The target is protein M of the type II secretion system from *Hydrogenimonas thermophila* (the sequence may be one domain of it), part of the machinery that moves proteins out of many bacteria. The binder is a 65-residue minibinder. All structures and binding outcomes on this page were computed by a structure prediction model; none was measured in a laboratory.

Target sequence: MKYIQPYWYLFAALLILIPVAYKSHMIQEKIVETENVNAKLESIGRYIKALEKNYNTPEKNRKKLISLLKKVENRKDVKIEKNIKRTKANFKISGIKKSDLDMLVKGIFNSTMRVKRIDIDRTDTNITRIEAEVIF

Starting design, the first baseline: DPREIRILEARKEENSVVVRFELDGGRYRAEMDPGDDYVSVRFVALNGSSLPAPMLEAVAELLAQ

Structure prediction before any mutation:
């Protein structure tokens, strides 16, 4: 049998650790230390630095978000609510297909936008809802 | 220097998994509902923090291992 969702590894690890954390209020600031975790975080950090070297201005990030949202708002049965300011934005999208959501999220992740909040819910087999707040 | 993710709290709440963590001085909360028919993912930065979007993707992939 194969895992269908990648989150099961995190879930399984938490089941082992949850009784210890729930039993003690003193487990508030623990460092997850493994040799492999630190090496992977360093590699990810180098990748992030490379993206930041090609820094996008807040206006460039804002225009990118507008373009991404425009691509999905023309889809059938998609509803969009948005409030896009000079330095930040809030948006809600309902009725969006998973493939279109993946495109939107990948577009955001290929930018220097910062994320304050993101909520994703599946409302049907291939239909999702997303709500997010981003900083340009 | 190696980046560190610090798990501040992890618990199960009403069939969901809640993780609070610290990365690069920012504090964050993630919540997942692992149901087959209805799946939700929620991320929120705490204390006015924000996380670069590529870092959020990388952290999510790392934690899912």
């Amino acid at each position: 049998m194969k895992y269908i969702q990648p989150y099961w590894y995190l879930f399984a690890a938490l089941l082992i650790l949850i009784p210890v954390a729930y039993k003690s209020h003193m487990i508030q600031e623990k460092i997850v230390e493994t040799e492999n975790v630190n090496a992977k975080l360093e590699s990810i950090g180098r990748y992030i630095k490379a993206l930041e070297k090609n820094y996008n201005t807040p206006e460039k990030n804002r225009k990118k978000l507008i373009s991404l949202l425009k691509k999905v708002e023309n889809r059938k049965d998609v509803k969009i609510e948005k409030n896009i300011k000079r330095t930040k934005a809030n948006f809600k999208i309902s009725g969006i297909k998973k493939s279109d959501l993946d495109m939107l999220v990948k577009g955001i992740f290929n930018s220097t936008m910062r994320v304050k909040r993101i909520d994703i819910d599946r409302t049907d087999t291939n239909i999702t809802r997303i709500e997010a707040e981003v900083i340009f | 220097d190696p980046r560190e993710i610090r798990i501040l709290e992890a618990r199960k709440e009403e069939n969901s998994v809640v993780v609070r963590f610290e990365l690069d001085g920012g504090r964050y909360r993630a919540e997942m509902d692992p149901g087959d028919d209805y799946v939700s993912v929620r991320f929120v930065a705490l204390n006015g923090s924000s996380l670069p979007a590529p870092m959020l993707e990388a952290v999510a992939e790392l934690l899912a291992q």

In the modelled complex, the binder's fourth strand ran alongside a strand of the target. Val41, Phe43 and Ala45 of the binder made backbone hydrogen bonds to the target's Ile120, Ile118 and Lys116, and Arg42 formed a salt bridge with the target's Asp119. A loop followed, where Ser50 and Leu51 bonded to the target's Arg114 and Val115. The binder's first helix then set Ala53, Pro54, Met55, Leu56 and Glu57 against a largely greasy patch of the target that included Ile44, Ile48, Ile108 and Phe109. At the other end, the binder's Ile5 touched the target's Leu41.

## Variant 1: Gly35 and Pro54

Consider glycine 35 to serine with proline 54 to phenylalanine. Relative to the baseline, the predicted affinity of this binder for the target was greatly lowered, so the baseline stood. Gly35, in a loop, had no steady contact with the target. Pro54, at the start of the helix, had rested on the target's Ile48 and Leu51. The variant gave no reliable pose, so its new contacts are unknown. Phenylalanine may have been too bulky for the space proline filled.

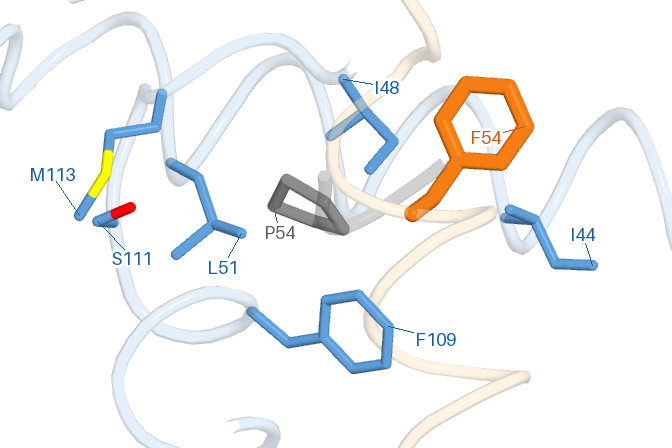
Proline 54 to phenylalanine, laid onto the earlier design's pose, with the target's Ile44, Ile48, Leu51, Phe109, Ser111 and Met113; the old side chain is gray, the new one orange and the target's residues blue. Here and below, any dashes link polar atoms that lie close in one sampled model; the discussion ignores those that don't recur across predictions.

## Variant 2: Asp1 and Ala45

Following aspartate 1 to histidine and alanine 45 to isoleucine, the complex with the target was predicted to be far less stable. The baseline was kept. Asp1 had no steady contact, whereas Ala45, on the fourth strand, bonded backbone to backbone with the target's Lys116 and lay against it. No trustworthy pose came back. The larger isoleucine may have crowded a place that suited a small side chain, though the histidine was not tested apart from it.

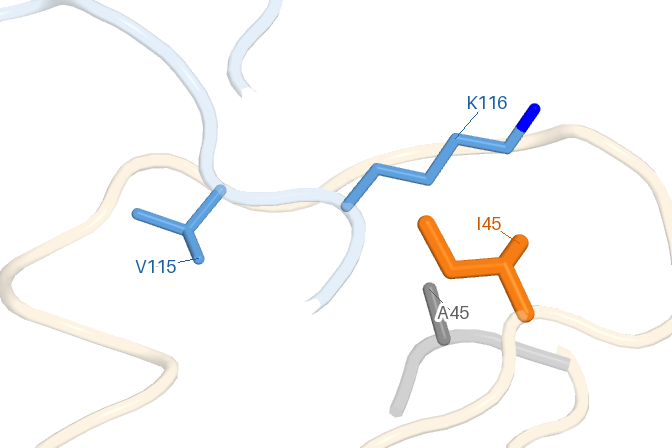
Alanine 45 to isoleucine, with the target's Val115 and Lys116.

## Variant 3: Ile5 and Leu8

Entry type: variant. Change: isoleucine 5 to leucine and leucine 8 to methionine. Predicted verdict: neutral for binding, with the baseline unchanged. Leu5 held the same contact with the target's Leu41 that Ile5 had made. Met8 lost Leu8's contact with the target's Glu29, while the binder's Glu4 came to rest on the target's Asn38. Leucine and isoleucine are similar in size and greasiness, which probably explains why the exchange at position 5 was tolerated.

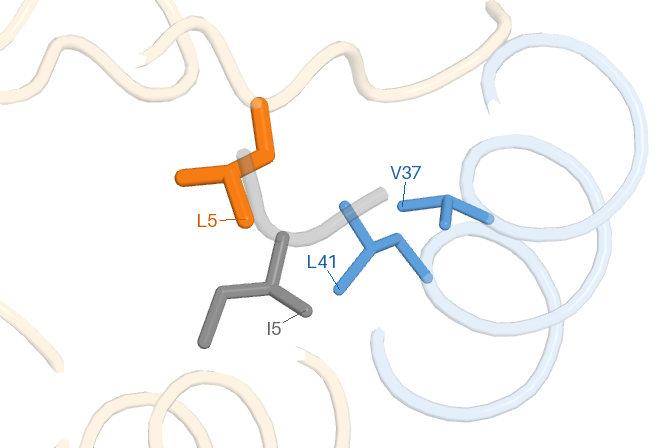
Isoleucine 5 to leucine, with the target's Val37 and Leu41.

## Variant 4: Val39 and Ala60

What valine 39 to alanine together with alanine 60 to methionine produced, where the target is concerned, was much tighter predicted binding. This variant became the new baseline, carrying Ala39 and Met60. Val39, in the loop before the fourth strand, had only grazed the target; Ala39 formed a backbone-to-backbone hydrogen bond with the target's Arg122. Ala60, on the helix, had touched nothing steadily, while Met60 reached the target's Phe109. The binder also shifted, and Ser50 gained a packing contact with the target's Arg114. Methionine's greater greasy surface probably suited Phe109, but the two mutations were not separated.

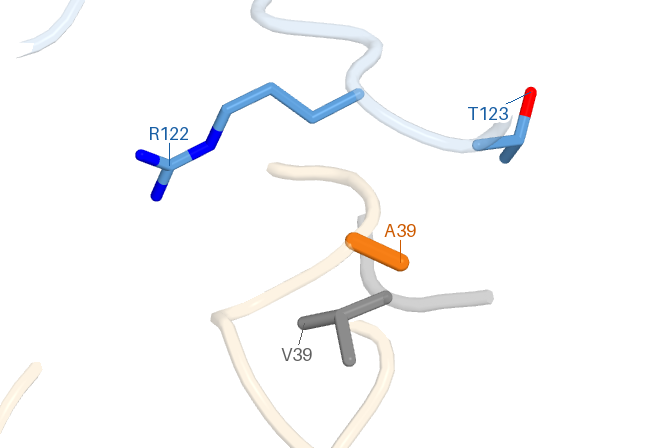
Valine 39 to alanine, the old binder laid onto the new pose, with the target's Arg122 and Thr123.

## Variant 5: Leu51 and Met55

Consider leucine 51 to tyrosine with methionine 55 to glutamine. Relative to the baseline, the predicted affinity for the target was much lowered, and neither mutation was carried forward. Leu51 had bonded backbone to backbone with the target's Val115, and Met55 had sat on the target's Leu41 and Ile48. With no dependable pose, the fate of those contacts is unknown. Polar glutamine was probably a poor match for the two greasy target residues, but tyrosine could equally have done the damage.

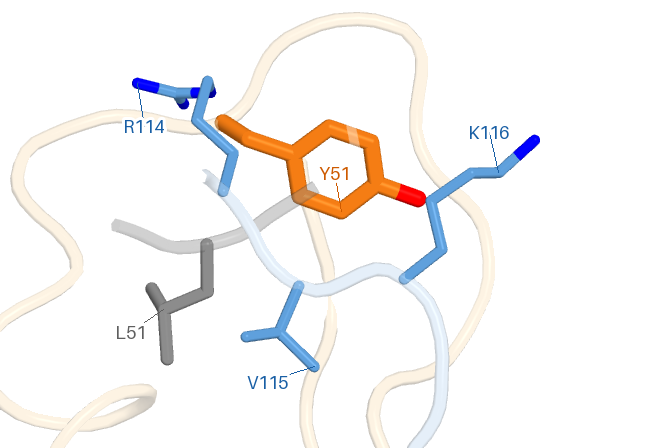
Leucine 51 to tyrosine, laid onto the earlier design's pose, with the target's Arg114, Val115 and Lys116.

## Variant 6: Ala39 and Phe43

Following alanine 39 to lysine and phenylalanine 43 to valine, the complex was predicted to be less stable, and the baseline remained. Lys39 lost the backbone bond to the target's Arg122. Val43 kept its backbone bond to the target's Ile118 but no longer covered Val115 and Lys116. The binder's Leu56 gained Ile118, while Ser50 lost its packing on Arg114. Two plausible costs were lysine's positive charge near Arg122 and valine's smaller greasy surface; the pair does not say which weighed more.

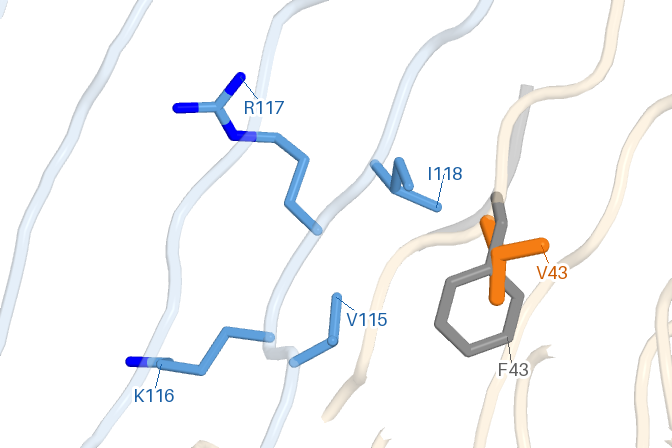
Phenylalanine 43 to valine, with the target's Val115, Lys116, Arg117 and Ile118.

## Variant 7: Ser49 and Leu56

Entry type: variant. Change: serine 49 to isoleucine and leucine 56 to phenylalanine. Predicted verdict: strongly destabilizing for binding; the baseline was retained. Ser49 had only skimmed the target's Lys116, and Ile49 made no steady contact. On the helix, Leu56 had covered the target's Phe109 and Val115; Phe56 kept Phe109 but exchanged Val115 for Ile118. The pose moved, and Met60 lost Phe109. Phenylalanine's bulk may have forced that shift, though these contact changes look modest beside so large a drop.

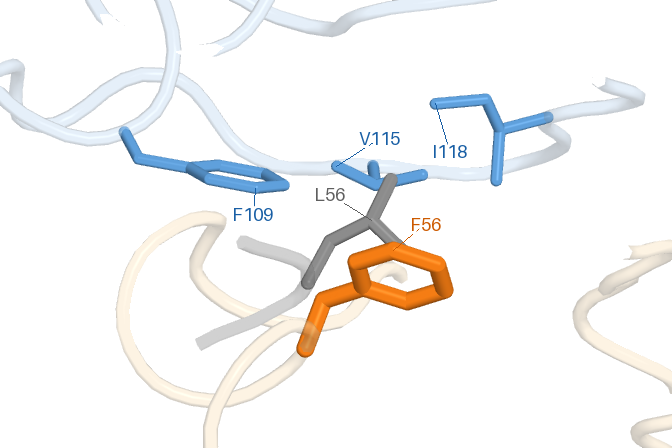
Leucine 56 to phenylalanine, with the target's Phe109, Val115 and Ile118.

## Variant 8: Val41 and Glu57

What valine 41 to alanine with glutamate 57 to aspartate produced, where the target is concerned, was roughly unaltered predicted binding. The baseline did not change. Ala41 kept the backbone bond to the target's Ile120, and Asp57 stayed against Phe109. In a shifted pose, the binder's Arg3 gained a salt bridge with the target's Glu52 and Tyr38 reached Phe109, while Ser50 and Met60 lost their packing contacts. At position 41 the backbone bond, which does not depend on side-chain size, probably mattered more than valine's small side chain.

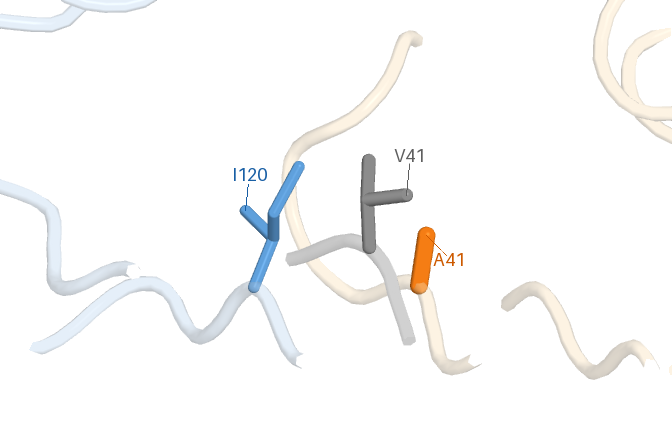
Valine 41 to alanine, with the target's Ile120.

## Variant 9: Val41 and Met55

Consider valine 41 to isoleucine with methionine 55 to glutamine. Relative to the baseline, the predicted affinity for the target was lowered, and the baseline held. Ile41 preserved the backbone bond to the target's Ile120 and added side-chain contact with it. Gln55 kept Ile48 but lost Leu41. The pose shifted, costing Ser50 its packing on Arg114 and Pro54 its contact with Ile48. The likelier cause was polar glutamine on a greasy patch, since position 41 had only gained contact.

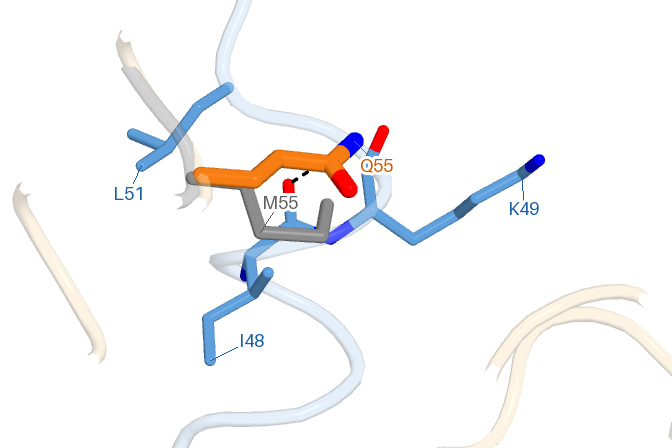
Methionine 55 to glutamine, the old binder laid onto the new pose, with the target's Ile48, Lys49 and Leu51.

## Variant 10: Glu31 and Val41

Following glutamate 31 to arginine and valine 41 to phenylalanine, the complex was predicted to be about equally stable, so the baseline was not replaced. Position 31, on the third strand, had no steady contact with either residue. Phe41 kept the backbone bond to the target's Ile120 and added packing on Ile118. Greasy phenylalanine suited that isoleucine, but the contacts do not show why the addition brought no gain.

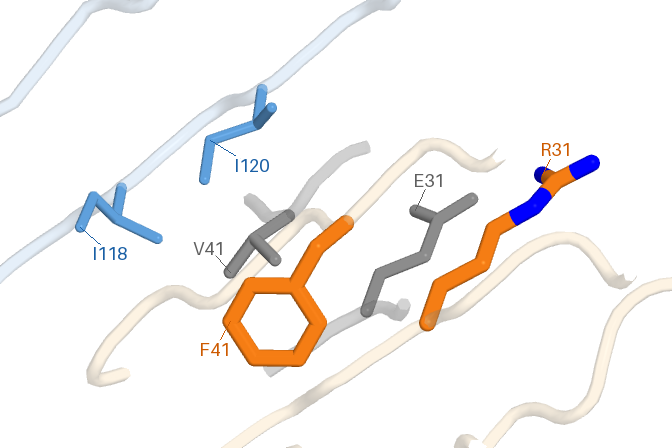
Valine 41 to phenylalanine and glutamate 31 to arginine, with the target's Ile118 and Ile120.

## Variant 11: Ala39 and Pro54

Entry type: variant. Change: alanine 39 to leucine and proline 54 to leucine. Predicted verdict: strongly destabilizing for binding, leaving the baseline in place. Ala39 had bonded through its backbone to the target's Arg122, and Pro54 had rested on Ile48. The variant's pose was too uncertain to read. Leucine is greasy enough for Ile48, so greasiness alone was evidently not sufficient if position 54 was at fault; bulk at position 39 is another possible cause.

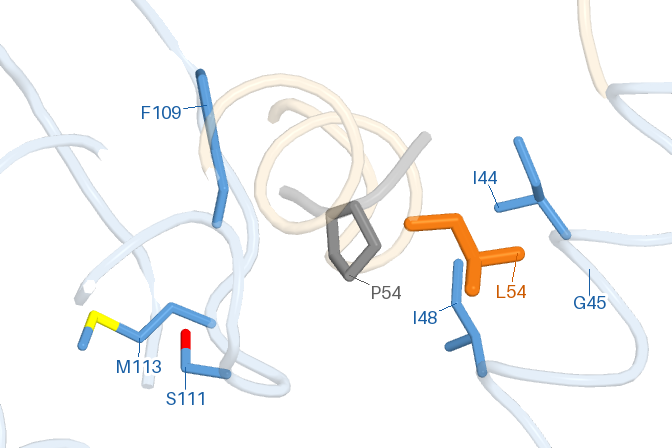
Proline 54 to leucine, laid onto the earlier design's pose, with the target's Ile44, Gly45, Ile48, Phe109, Ser111 and Met113.

## Variant 12: Ser40 and Glu57

What serine 40 to phenylalanine with glutamate 57 to glutamine produced, where the target is concerned, was predicted binding much as before. The baseline carried on. Ser40 had brushed the target's Ile120 and Asp121; Phe40 settled on Thr123 instead. Ala39 gained a backbone bond to Thr123, and Val41 gained contact with Ile120. Gln57 stayed on Phe109, suggesting that a negative charge was not needed there. The added contacts brought no predicted benefit, for reasons the model does not reveal.

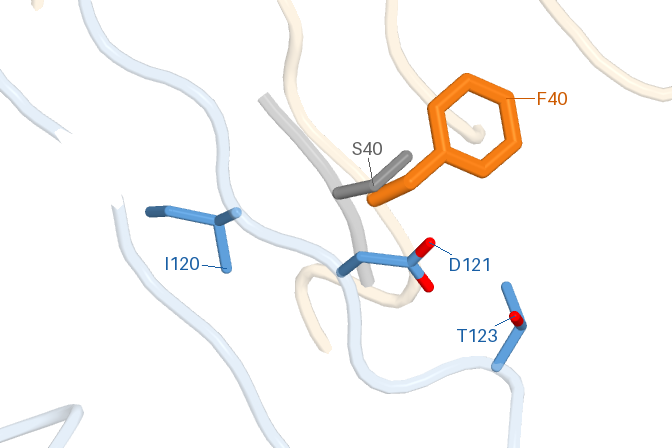
Serine 40 to phenylalanine, with the target's Ile120, Asp121 and Thr123.

## Variant 13: Ala53 and Glu57

Consider alanine 53 to valine with glutamate 57 to arginine. Relative to the baseline, the predicted affinity for the target was neither raised nor lowered to any clear degree, and the baseline stayed. Val53 kept the backbone bond to the target's Met113 and contact with Phe109, exchanging Ile108 for Met113 and Val115. Arg57 left Phe109 and hydrogen-bonded to Asn110. Elsewhere Ile7, Tyr38 and Val41 gained contacts, while Ser50 and Leu56 lost some. Valine is only slightly larger than alanine and still greasy, which probably made it acceptable.

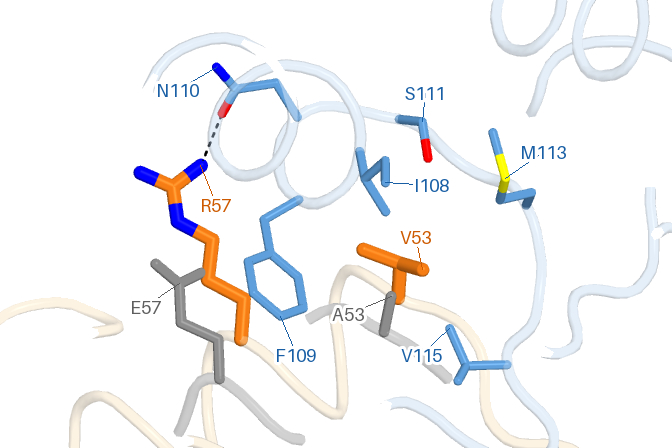
Alanine 53 to valine and glutamate 57 to arginine, with the target's Ile108, Phe109, Asn110, Ser111, Met113 and Val115.

## Variant 14: Asp37 and Ala39

Following aspartate 37 to glutamine and alanine 39 to serine, the complex was predicted to be about as stable as before, and the baseline was unchanged. Asp37 had formed a salt bridge with the target's Lys98 and a backbone hydrogen bond to Arg122. Uncharged Gln37 lost both, keeping only a faint touch on Arg122. Ser39 retained Ala39's backbone bond to Arg122, as might be expected of another small residue. Why losing the salt bridge cost so little is not clear from the contacts.

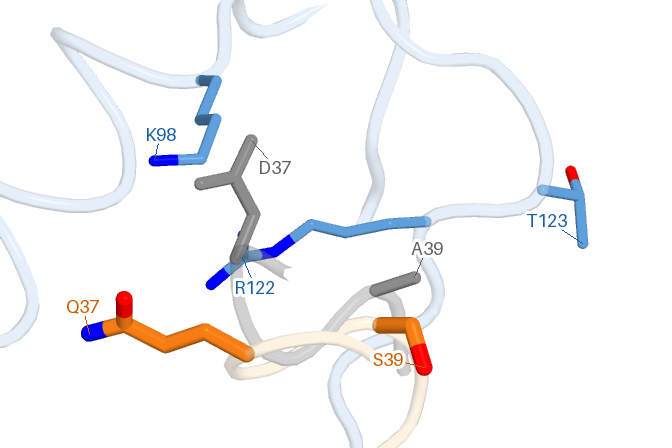
Alanine 39 to serine and aspartate 37 to glutamine, with the target's Lys98, Arg122 and Thr123.

## Variant 15: Phe43 and Glu57

Entry type: variant. Change: phenylalanine 43 to glycine and glutamate 57 to arginine. Predicted verdict: strongly destabilizing for binding, and the baseline was kept. Phe43 had covered the target's Val115, Lys116 and Ile118 while bonding to Ile118 through its backbone. No credible pose was returned. Glycine has no side chain to cover those residues, and arginine 57 had been tolerated beside valine 53, so the loss of phenylalanine was the more likely cause.

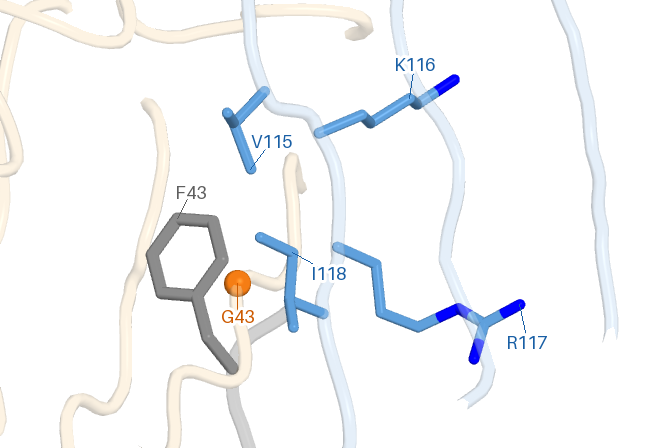
Phenylalanine 43 to glycine, with the target's Val115, Lys116, Arg117 and Ile118.

## Variant 16: Val41 and Glu57

What valine 41 to leucine with glutamate 57 to aspartate produced, where the target is concerned, was little change in predicted binding. The baseline stood. Leu41 kept the backbone bond to the target's Ile120 and reached Ile118, but the pose shifted and Phe43 lost its own contact with Ile118. Asp57 remained on Phe109. One greasy contact may simply have replaced another.

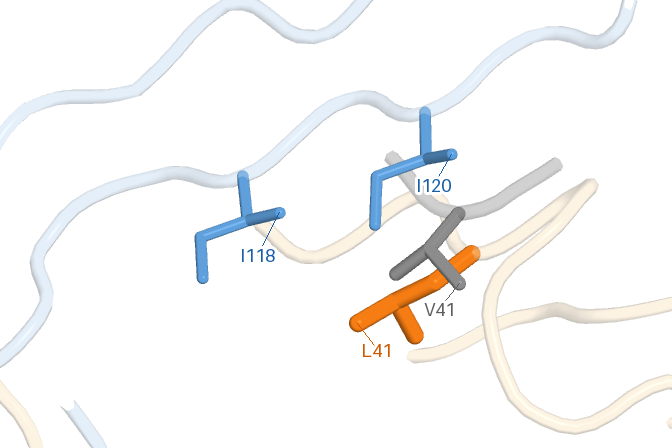
Valine 41 to leucine, with the target's Ile118 and Ile120.

## Variant 17: Pro2 and Ala53

Consider proline 2 to lysine with alanine 53 to glycine. Relative to the baseline, the predicted affinity for the target was lowered, and neither mutation was adopted. Lys2 came only loosely near the target's Glu42. Gly53 kept the backbone bond to Met113 but lost contact with Ile108 and Phe109, and the pose shifted. The missing greasy methyl group of alanine was the likelier cost, though lysine 2 was never tried alone.

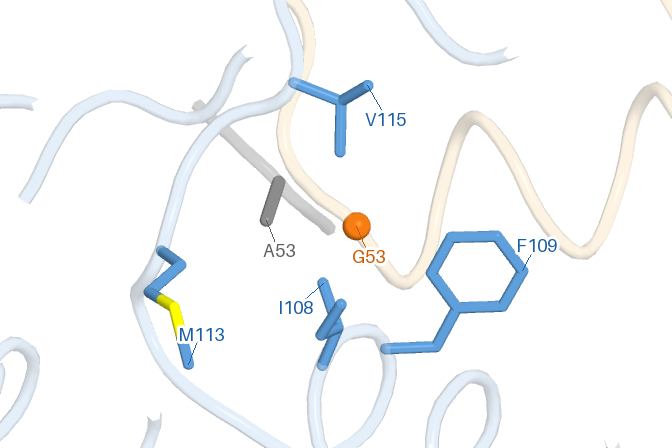
Alanine 53 to glycine, with the target's Ile108, Phe109, Met113 and Val115.

## Variant 18: Asp36 and Val41

Following aspartate 36 to proline and valine 41 to phenylalanine, the complex was predicted to be more stable, and this variant became the new baseline. Position 36, in the loop, had no steady contact before or after. Phe41 kept the backbone bond to the target's Ile120 and packed on both Ile118 and Ile120. Asp37 gained a salt bridge with Arg122, and Tyr38 gained Ile120 and a backbone hydrogen bond to Arg122. Phenylalanine 41 had brought no gain beside arginine 31, so proline may have helped by stiffening the loop, but it was not tested alone.

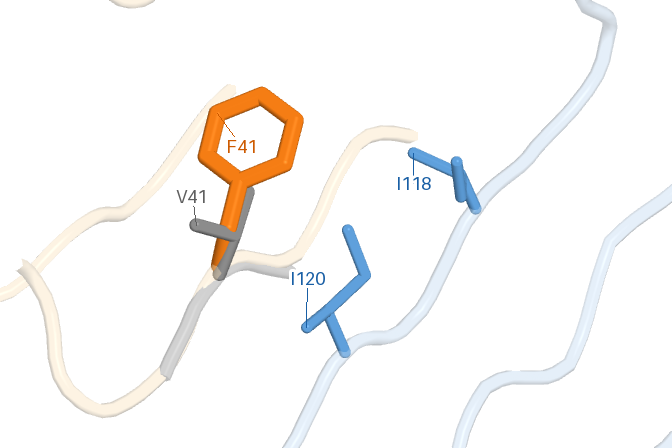
Valine 41 to phenylalanine, with the target's Ile118 and Ile120.

## The final design

The last baseline was the best design overall, predicted to bind far better than the start. It carried proline 36, alanine 39, phenylalanine 41 and methionine 60.

Final sequence: DPREIRILEARKEENSVVVRFELDGGRYRAEMDPGPDYASFRFVALNGSSLPAPMLEAVMELLAQ

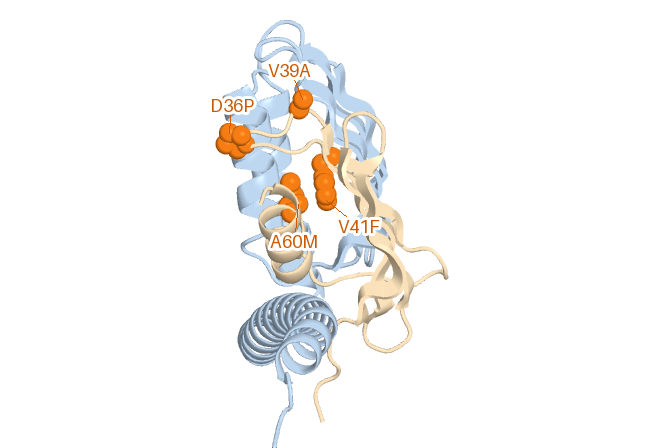
The whole final complex, with the target pale blue, the binder pale orange and the side chains that differ from the start as orange spheres.

## What this target wants from a binder

The predictions favor a binder strand that pairs with the target's Lys116 to Ile120 stretch, followed by a helix with a greasy face. On the strand, position 43 favors a large aromatic side chain: both the valine and glycine variants fared worse, though each had a companion mutation. Position 41 accepted alanine or leucine without clear change, and phenylalanine helped only alongside proline 36. Position 45 is best left as alanine, with the caution that isoleucine was tried only once, beside another mutation.

In the preceding loop, a small residue at 39 is the safer choice. Alanine and serine both kept the backbone bond to the target's Arg122, while lysine and leucine appeared only in losing pairs. An aspartate at 37 suits the positive charges of Lys98 and Arg122, although glutamine there cost nothing clear.

On the helix, the predictions favor small, greasy residues at 53, proline at 54, methionine at 55 and leucine at 56. Glycine 53, phenylalanine or leucine 54, glutamine 55 and phenylalanine 56 are best avoided, though none was tested alone. Methionine at 60 can reach the target's Phe109, but its share of the gain was never separated from that of alanine 39. Position 57 is forgiving: aspartate, glutamine and arginine each appeared in a variant that held level.